# Reading a Nanobody Interface on a DUF2528 Family Protein

## The covered surface

The target is a DUF2528 family protein from Oxalobacteraceae. The surface the binder covers has two characters. One part is greasy: leucines and a tyrosine on a helix, with a phenylalanine in a nearby loop. The other is acidic: aspartates and glutamates spread over loops and strand ends. Exposed strand backbone lies alongside, open to hydrogen bonding.

Target sequence: MSNWTRYTLTYDDTCSDVVVDVREPASAETVALCTEINGFWSGADERIKEADGDVVLAVLEMLCRRALYEDLTSLNALHDFTVRGVEGWPLLDGSEGIKLVSTERIEFDGDVSVETEPVGDVA

The binder is a nanobody, a single antibody domain that reaches its target mostly through three loops, CDR1, CDR2 and CDR3.

Starting binder sequence: EVQLVESGGGLVQPGGSLRLSCAASGGAISRYAIGWFRQAPGKEREFVAAILRFLGVRAYADSVKGRFTISADNSKNTAYLQMNSLKPEDTAVYYCAKIYRRRRYDWGQGTLVTVSS

Structure prediction before any mutation:
């Protein structure tokens, strides 16, 4: 029997952005998965330090930022993470132990165009 | 709590340019979404542009794309809106805002832009 923990993560301290289920977050398997995800992207040690040594939390905070990016650029972060695939991430459909349940997006009225810049700190 | 002060509004002829500034205090603008909205007389406040520096993302209303450029100077904690090729329909009070999810905003006081010959 596997126990799942539900996290609600807020970017910018002022609102709930993503809901994520993690299978047995203290388990060696989940810690190893999150270590692999965190290590794919530059800045891994700093993210762990900011999360007080908790690599699962470091990965979930990184997910919160990337989900906002996906919602702004492709307009469907949930589909991108659970179906299409996102570079450096396993599918987040629960099959690997992490399930992206929902995201909240920033909405703009009217027709909006989004531009991105190549920056070395997008995780 | 973030406080935002807009400046740079004024009267300009059609085809002209203006640069608006939004000086922020109470938090680093590099950490959140900041942008510009505008409200013309008798109309609802509408989105103009936003910068999310922490993601490398800029967003523009289609009505201003190619004419307006949003930028930020983190060392001055200030966002800018460069407005080129101005048209009479750009006449409005322009508001700087910190942008939250669920359409929540912290607003500045606004700066008037008038485009008229």
């Amino acid at each position: 029997m596997s126990n799942w923990t539900r996290y609600t993560l807020t970017y910018d301290d002022t609102c709930s952005d993503v809901v994520v289920d993690v299978r047995e977050p203290a388990s060696a398997e989940t810690v190893a998965l999150c270590t692999e995800i965190n290590g794919f992207w530059s800045g891994a040690d700093e993210r762990i330090k900011e999360a007080d040594g908790d690599v699962v939390l470091a990965v979930l905070e990184m997910l919160c930022r990337r989900a906002l990016y996906e919602d702004l650029t492709s307009l469907n972060a949930l589909h991108d993470f659970t179906v299409r695939g996102v570079e450096g991430w396993p599918l987040l459909d629960g099959s690997e132990g992490i399930k992206l349940v929902s995201t909240e997006r920033i909405e703009f009225d009217g027709d909006v165009s989004v531009e991105t810049e190549p920056v070395g700190d997008v995780a | 709590e973030v406080q935002l002060v807009e400046s740079g509004g004024g009267l300009v002829q059609p085809g002209g340019s203006l640069r608006l500034s939004c000086a922020a205090s109470g938090g680093a603008i590099s950490r959140y979404a900041i942008g510009w909205f505008r409200q013309a007389p008798g109309k609802e406040r509408e989105f103009v542009a936003a910068i999310l520096r922490f993601l490398g993302v800029r967003a523009y209303a289609d009505s201003v794309k190619g004419r307006f450029t949003i930028s930020a100077d983190n060392s001055k904690n200030t966002a800018y809106l460069q407005m080129n090729s101005l048209k009479p329909e750009d006449t409005a009070v322009y508001y700087c805002a910190k942008i939250y999810r669920r359409r929540r905003y912290d607003w500045g006081q606004g700066t008037l832009v008038t485009v008229s010959s």

Residues are numbered sequentially along each chain. All structures and outcomes here are computed, not measured. Each trial is built on the running best, which changes only when a trial scores above it.

In the starting model, the binder's CDR2 lies over the helix, its CDR3 arginines face the acidic loops, and its framework residues Tyr60 and Asp62 hydrogen-bond along the target's Ser113 and Asp111.

## The second loop and the helix

Problem: Trial 1 swaps valine 57 to isoleucine. This CDR2 residue packs against the target's Tyr69. What does a slightly larger greasy side chain do?

Solution: The swap comes out level with the running best, which stays as it is. Ile57 keeps Tyr69 and adds Leu72, while Arg103 loses its salt bridge with the target's Glu107. Perhaps the small greasy gain and the losses elsewhere offset each other.

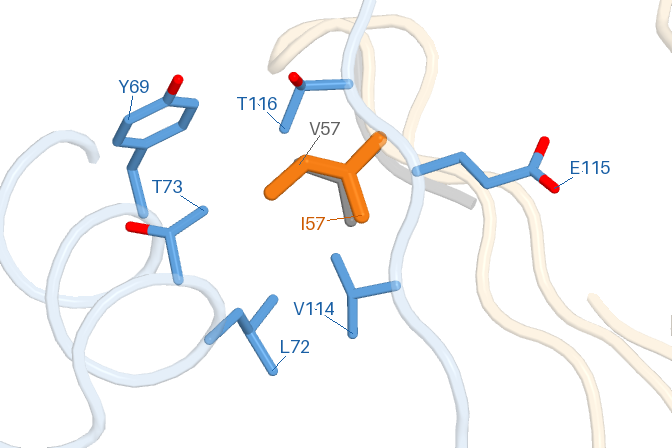
Close-up of valine 57 to isoleucine, with the old side chain gray, the new one orange, and the target's residues, including Tyr69 and Leu72, blue. Throughout, dashed lines are the polar contacts of just the one model drawn; a bond that most other predictions lack is treated as absent in the text.

## The third loop and the acidic edge

Problem: Trial 2 makes two swaps in CDR3, arginine 101 to aspartate and arginine 103 to valine. Arg101 forms a salt bridge with the target's Asp17 and packs on Glu104; Arg103 pairs with Glu107 and Asp109. Can the loop do without these charges?

Solution: The pair scores far below the running best, and the model no longer settles on a trustworthy binding arrangement. A likely reason is charge: an aspartate facing acidic residues should repel them, and valine cannot form a salt bridge. The two effects are not separated.

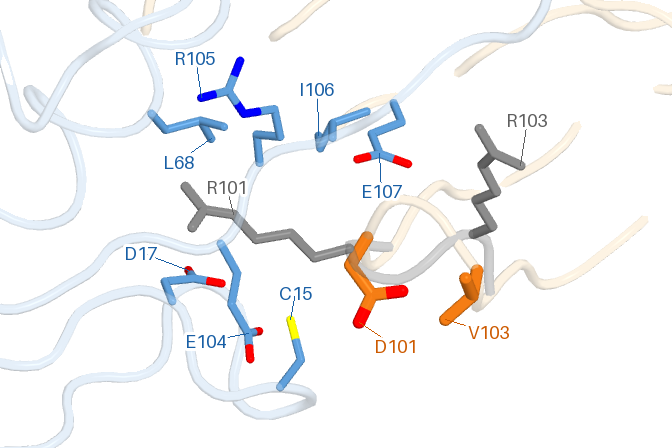
Arginine 101 to aspartate and arginine 103 to valine, laid onto the earlier design's pose near the target's Asp17, Glu104 and Glu107.

Problem: Trial 3 swaps tyrosine 100 to serine. Tyr100, also in CDR3, packs against the target's Thr14. Is a small polar side chain enough here?

Solution: Serine underperforms in silico by a wide margin, again without a dependable pose. The probable cause is the loss of the bulky aromatic ring, which serine cannot replace.

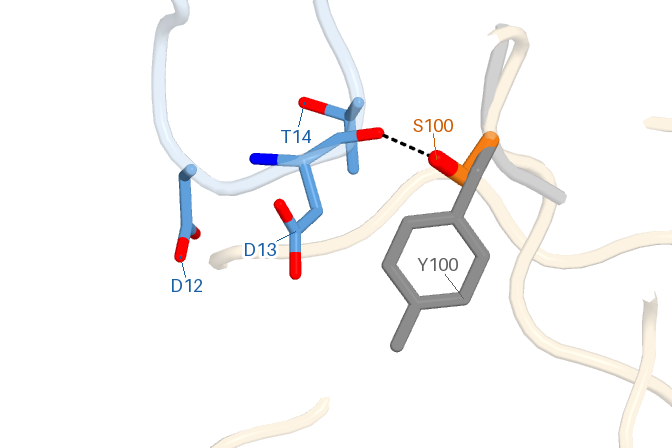
Close-up of tyrosine 100 to serine near the target's Asp12, Asp13 and Thr14.

## Where the second and third loops share the surface

Problem: Trial 4 combines valine 57 to glutamine with arginine 102 to lysine. Val57 rests on the target's Tyr69, and Arg102 forms a salt bridge with Glu104. One swap brings polarity to a greasy spot; the other keeps a positive charge. How does the pair fare?

Solution: It is computed to be strongly unfavorable, and no reliable arrangement emerges. Polar glutamine may suit the greasy contact poorly, but the lysine could be at fault as well, since the two were tried together.

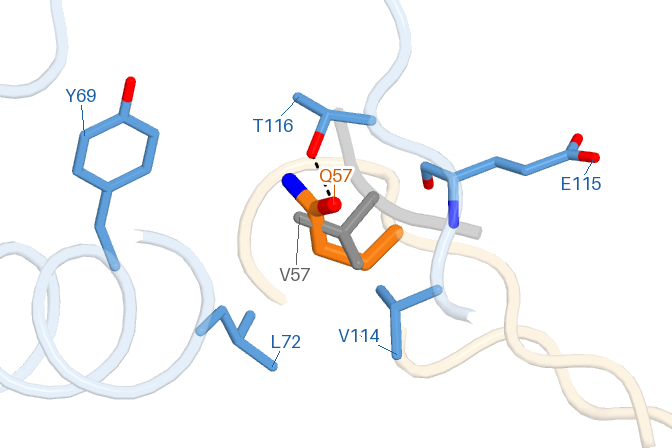
Close-up of valine 57 to glutamine near the target's Tyr69, Leu72 and Glu115.

Problem: Trial 5 swaps alanine 50 to tyrosine. Ala50, at the base of CDR2, packs on the target's Phe108. Would a second aromatic ring make more of that contact?

Solution: Tyrosine scores far below the running best, and the pose is lost. The likeliest explanation is size: a small residue fits against Phe108 where a large one may not.

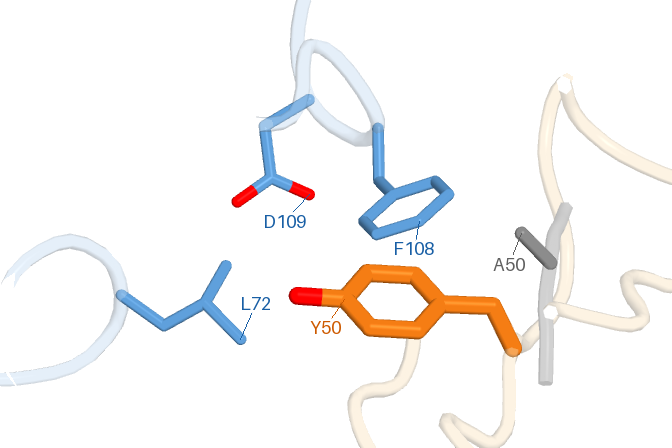
Close-up of alanine 50 to tyrosine near the target's Leu72, Phe108 and Asp109.

Problem: Trial 6 swaps phenylalanine 54 to serine in CDR2 and arginine 103 to lysine in CDR3. Phe54 packs on the target's Tyr11 and Leu68; Arg103 makes salt bridges with Glu107 and Asp109. What happens when the ring goes and the charge stays?

Solution: The pair outperforms the running best in silico and becomes the new one. Ser54 hydrogen-bonds to Tyr11 and Asp13, while Lys103 holds its salt bridge with Asp109 and packs on Glu107. Small polar serine probably suits the polar groups there, though the gain belongs to the pair.

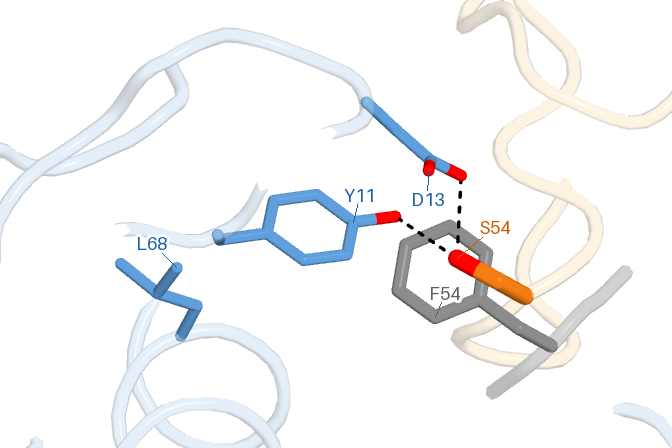
Close-up of phenylalanine 54 to serine near the target's Tyr11, Asp13 and Leu68.

Problem: Trial 7 swaps arginine 102 to serine. In the running best, Arg102 forms a salt bridge with the target's Glu104. Does the interface need that charge?

Solution: Without it, the design scores far below the running best. Ser102 only brushes the target's Arg105, and Lys103 loses its packing on Glu107 and Asp109. The missing positive charge opposite Glu104 is the natural suspect.

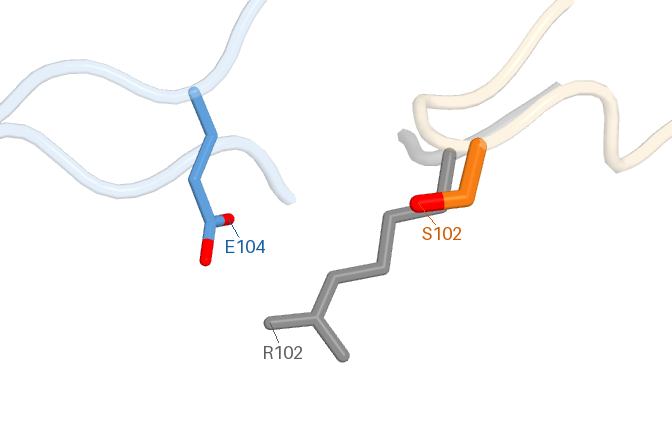
Close-up of arginine 102 to serine beside the target's Glu104.

Problem: Trial 8 swaps its neighbor, arginine 101, to glycine. Arg101 now makes salt bridges with the target's Asp17 and Glu104, packs on Cys15 and Ser16, and bonds to Thr14 backbone to backbone. What remains without a side chain?

Solution: The swap is expected to hurt, plainly though less severely than the serine at 102. Gly101 makes only slight contact with Cys15 and Arg105. Losing both salt bridges is the likely reason; Arg102 picks up some packing on Glu104, apparently too little to compensate.

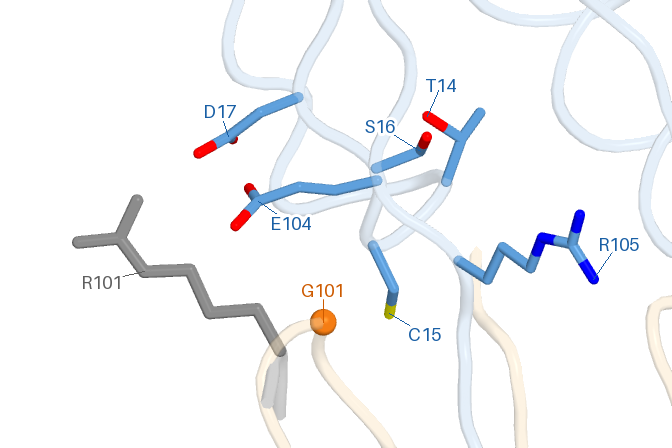
Close-up of arginine 101 to glycine near the target's Cys15, Asp17 and Glu104.

## The first loop and its neighbors

Problem: Trial 9 moves to CDR1 and swaps arginine 31 to tyrosine. Arg31 makes only slight contact with the target's Asp13. Can so marginal a residue matter?

Solution: The variant scores far below the running best. Tyr31 has no steady contact with the target, and Ser54 loses its hydrogen bond to Asp13. Removing a positive charge near an aspartate may contribute, but so slight a contact hardly explains so large a drop.

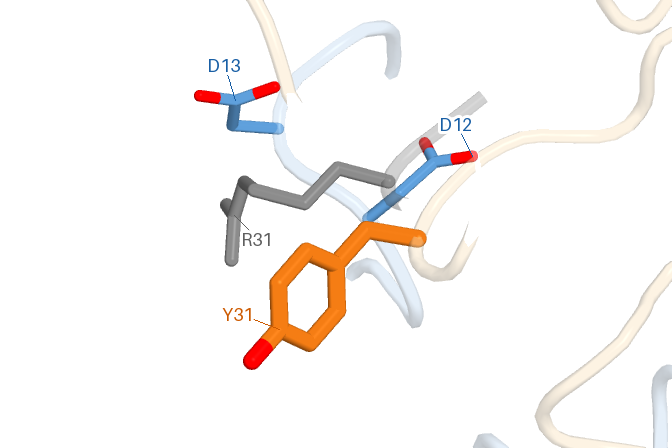
Close-up of arginine 31 to tyrosine near the target's Asp12 and Asp13.

Problem: Trial 10 returns to CDR3 with isoleucine 99 to valine and arginine 101 to tryptophan. Ile99 packs on the target's Phe108; Arg101 has its salt bridges with Asp17 and Glu104. Can a large aromatic ring stand in for the charge?

Solution: Together the swaps are computed to be highly unfavorable. Trp101 packs on Cys15, Ser16 and Glu104 and hydrogen-bonds to the backbone of Cys15, but both salt bridges are gone. Val99 now sits on Ile106 instead of Phe108. Neutral tryptophan probably cannot replace the charge, though valine may share the blame.

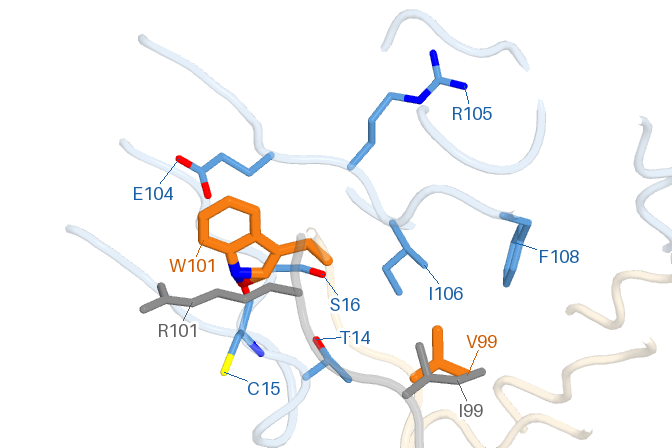
Close-up of isoleucine 99 to valine and arginine 101 to tryptophan near the target's Cys15, Glu104, Ile106 and Phe108.

Problem: Trial 11 swaps leucine 52 to valine and isoleucine 99 to asparagine. Leu52 packs on the target's Ile106, and Ile99 on Phe108. How much does this greasy pairing count?

Solution: The double swap underperforms by a large margin in silico. Val52 shifts to Thr14, Asn99 makes a backbone hydrogen bond to Asp13, and Ala50 comes away from Phe108. Polar asparagine is a poor match for a greasy contact, which may be the cause, but the shorter valine is not ruled out.

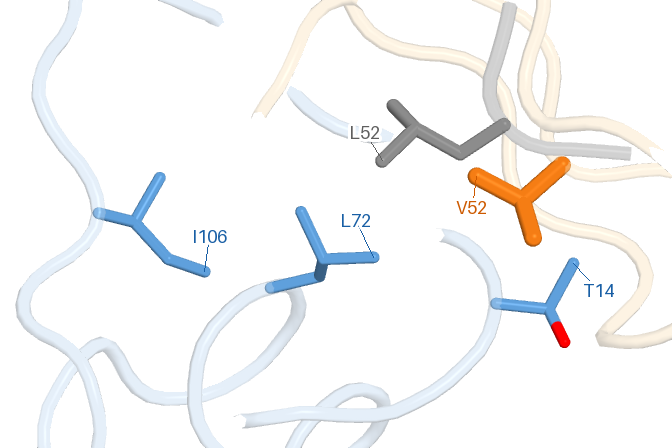
Close-up of leucine 52 to valine near the target's Thr14, Leu72 and Ile106.

Problem: Trial 12 swaps tyrosine 32 to isoleucine in CDR1. Tyr32 makes only slight contact with the target's Asp13. What does trading its ring for a greasy, branched side chain do?

Solution: The swap scores above the running best and is carried forward. Ile32 touches Asp13 as lightly as tyrosine did. Elsewhere, Val57 gains packing on Leu72 and Arg101 loses its packing on Ser16. These contacts do not account for the gain.

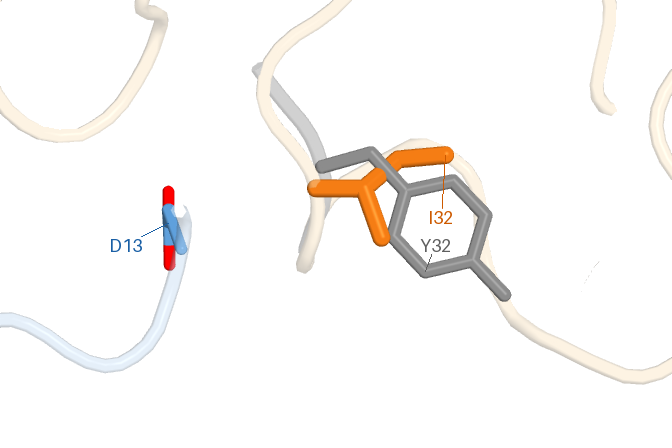
Close-up of tyrosine 32 to isoleucine beside the target's Asp13.

## The second and third loops revisited

Problem: Trial 13 combines valine 57 to isoleucine with arginine 101 to glycine. Val57 packs on the target's Tyr69 and Leu72; Arg101 still has its salt bridges with Asp17 and Glu104. Does the new background change either answer?

Solution: The pair falls far below the running best. Ile57 keeps both of its greasy contacts, whereas Gly101 merely brushes Arg105 and Ile106. The lost arginine charge is the likelier culprit, consistent with trial 8.

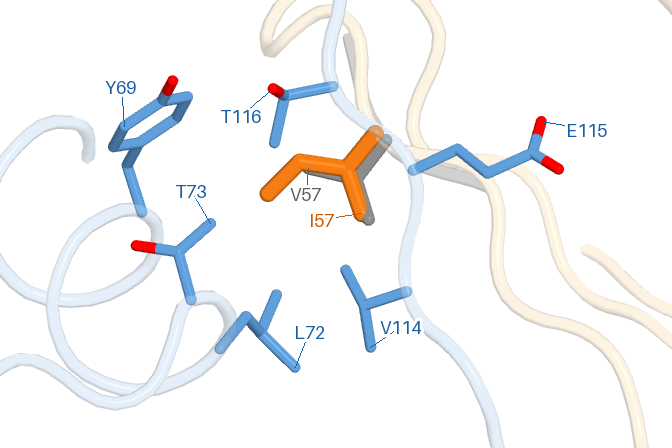
Close-up of valine 57 to isoleucine near the target's Tyr69 and Leu72.

Problem: Trial 14 swaps glycine 56 to serine and valine 57 to glutamate. Gly56 bonds backbone to backbone with the target's Glu117, and Val57 packs on Tyr69 and Leu72. Will this stretch of CDR2 take polar and charged side chains?

Solution: Both together are expected to hurt badly, and no convincing pose survives. A negative charge in a greasy contact is a plausible reason, but the serine's part is unknown.

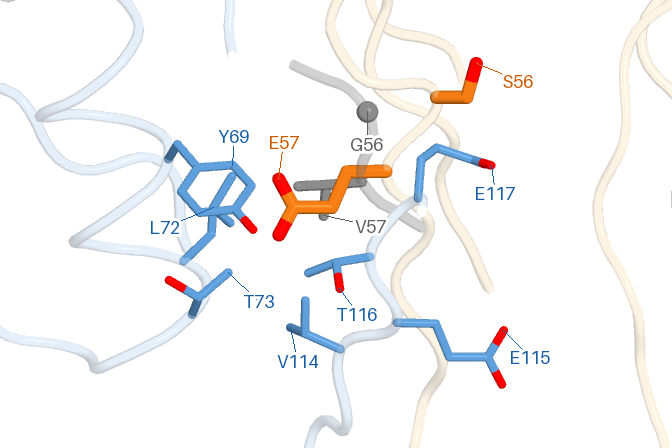
Glycine 56 to serine and valine 57 to glutamate, laid onto the earlier design's pose near the target's Tyr69, Leu72 and Glu117.

Problem: Trial 15 pairs valine 57 to isoleucine with tyrosine 105 to arginine. The binder's Tyr105, in CDR3, lightly touches the target's Glu107 and Phe108, while Val57 packs on Tyr69 and Leu72. Is one more positive charge near the acidic loop useful?

Solution: The variant scores far below the running best. Ile57 holds its contacts, but the binder's Arg105 only grazes Glu107, and Ile99 loses Phe108. Opposite charges alone evidently do not secure a good score, and the contacts leave the cause open.

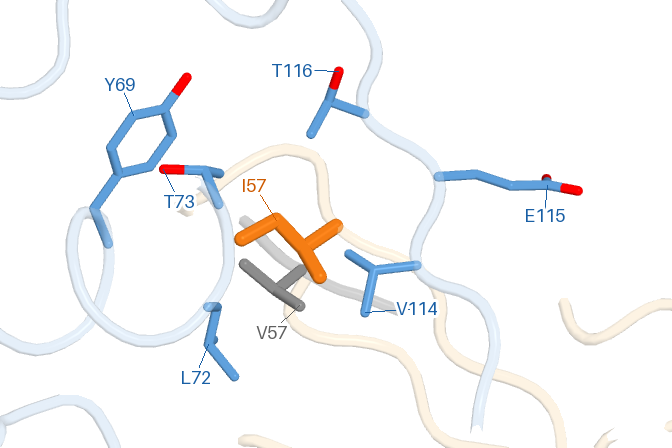
Close-up of valine 57 to isoleucine near the target's Tyr69, Leu72 and Val114.

Problem: Trial 16 joins valine 57 to isoleucine with arginine 102 to serine. Val57 packs on Tyr69 and Leu72, and Arg102 makes its salt bridge with Glu104. Can the greasy swap offset the polar one?

Solution: It cannot in the model: the pair is computed to be far less favorable. Ile57 stays in place, while Ser102 touches Glu104 and Arg105 only slightly. The lost salt bridge is again the likely reason, in line with trial 7.

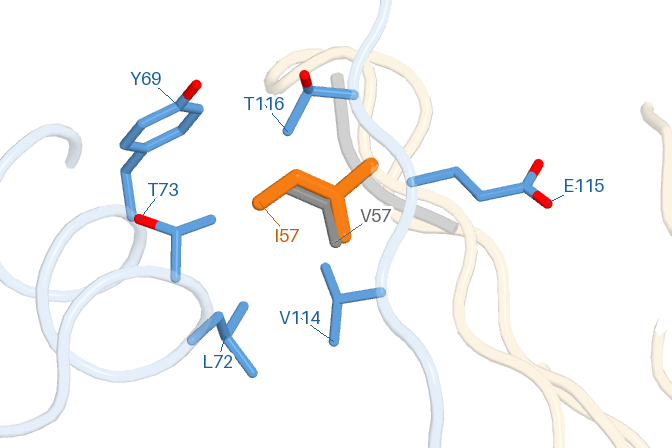
Close-up of valine 57 to isoleucine near the target's Tyr69, Leu72 and Thr116.

Problem: Trial 17 tests arginine 101 to glycine alone on the current running best. Arg101 holds Asp17 and Glu104 by salt bridges, packs on Cys15 and bonds to the backbone of Thr14. Is the side chain still needed?

Solution: Glycine scores far below the running best, a larger drop than in trial 8. Only slight contacts remain around position 101, and Lys103 loses its packing on Asp109. The absent charge fits this result too.

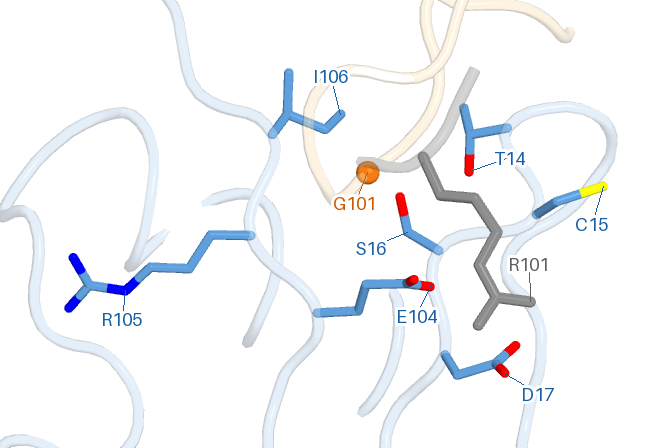
Close-up of arginine 101 to glycine near the target's Thr14, Asp17 and Glu104.

Problem: Trial 18 swaps tyrosine 100 to glutamine and tyrosine 105 to histidine. Tyr100 lightly touches the target's Thr14; Tyr105 lightly touches Glu107 and Phe108. Are these two rings replaceable?

Solution: The pair underperforms severely in silico. Gln100 brushes Asp13 and Thr14, His105 has no steady contact, and Lys103 loses its salt bridge with Asp109. Losing the ring at 100 may matter, as in trial 3, but the swaps are not separated.

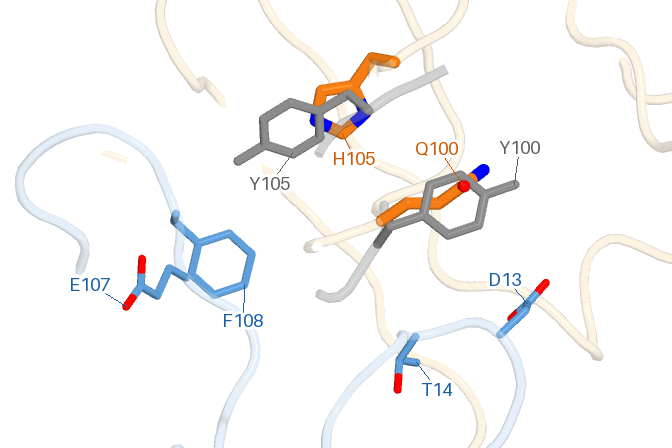
Close-up of tyrosine 100 to glutamine and tyrosine 105 to histidine near the target's Asp13, Thr14, Glu107 and Phe108.

The overall best is the design from trial 12, which combines serine 54, lysine 103 and isoleucine 32. It scores far above the starting design in silico.

Final binder sequence: EVQLVESGGGLVQPGGSLRLSCAASGGAISRIAIGWFRQAPGKEREFVAAILRSLGVRAYADSVKGRFTISADNSKNTAYLQMNSLKPEDTAVYYCAKIYRRKRYDWGQGTLVTVSS

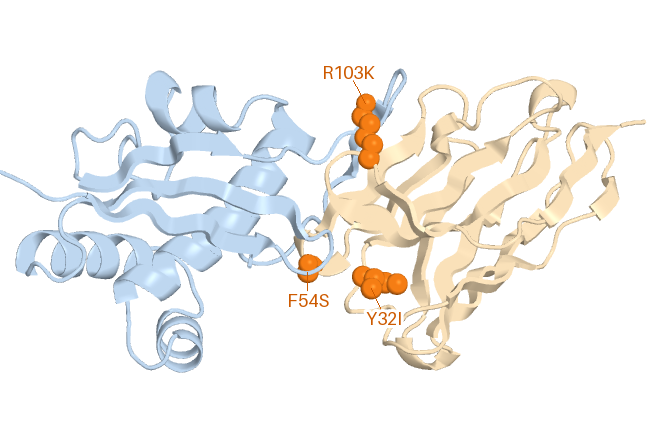
The whole final complex, with the target pale blue, the binder pale orange, and the side chains that differ from the start shown as orange spheres.

## What this target wants from a binder

The predictions favor positive charge in CDR3 facing the acidic loops. Arg101, opposite Asp17 and Glu104, is the clearest case: aspartate, glycine and tryptophan all score lower there, and glycine does so alone. Arg102, opposite Glu104, does not tolerate serine; lysine failed only alongside another swap, so it remains unsettled. At 103, lysine sits in the best design, but its share of the gain is unknown.

CDR2 is predicted to need greasy side chains over the helix. Valine or isoleucine suits position 57 beside Tyr69 and Leu72, while glutamine and glutamate failed there only in company. Position 50 favors a small residue against Phe108. Leu52 and Ile99 are best kept greasy, though their swaps were never tested singly. Serine at 54 fits beside Tyr11 and Asp13, again with shared credit.

Some positions matter more than their contacts suggest. Tyr100 is best left aromatic, Arg31 is best kept, and isoleucine at 32 is favored for reasons the contacts do not show.

The framework contacts, including Phe47 on Phe108 and Val112 and the hydrogen bonds of Tyr60 and Asp62, were never varied, so their importance is untested. Above all, the predictions advise against removing arginine charge from the acidic edge or crowding Phe108.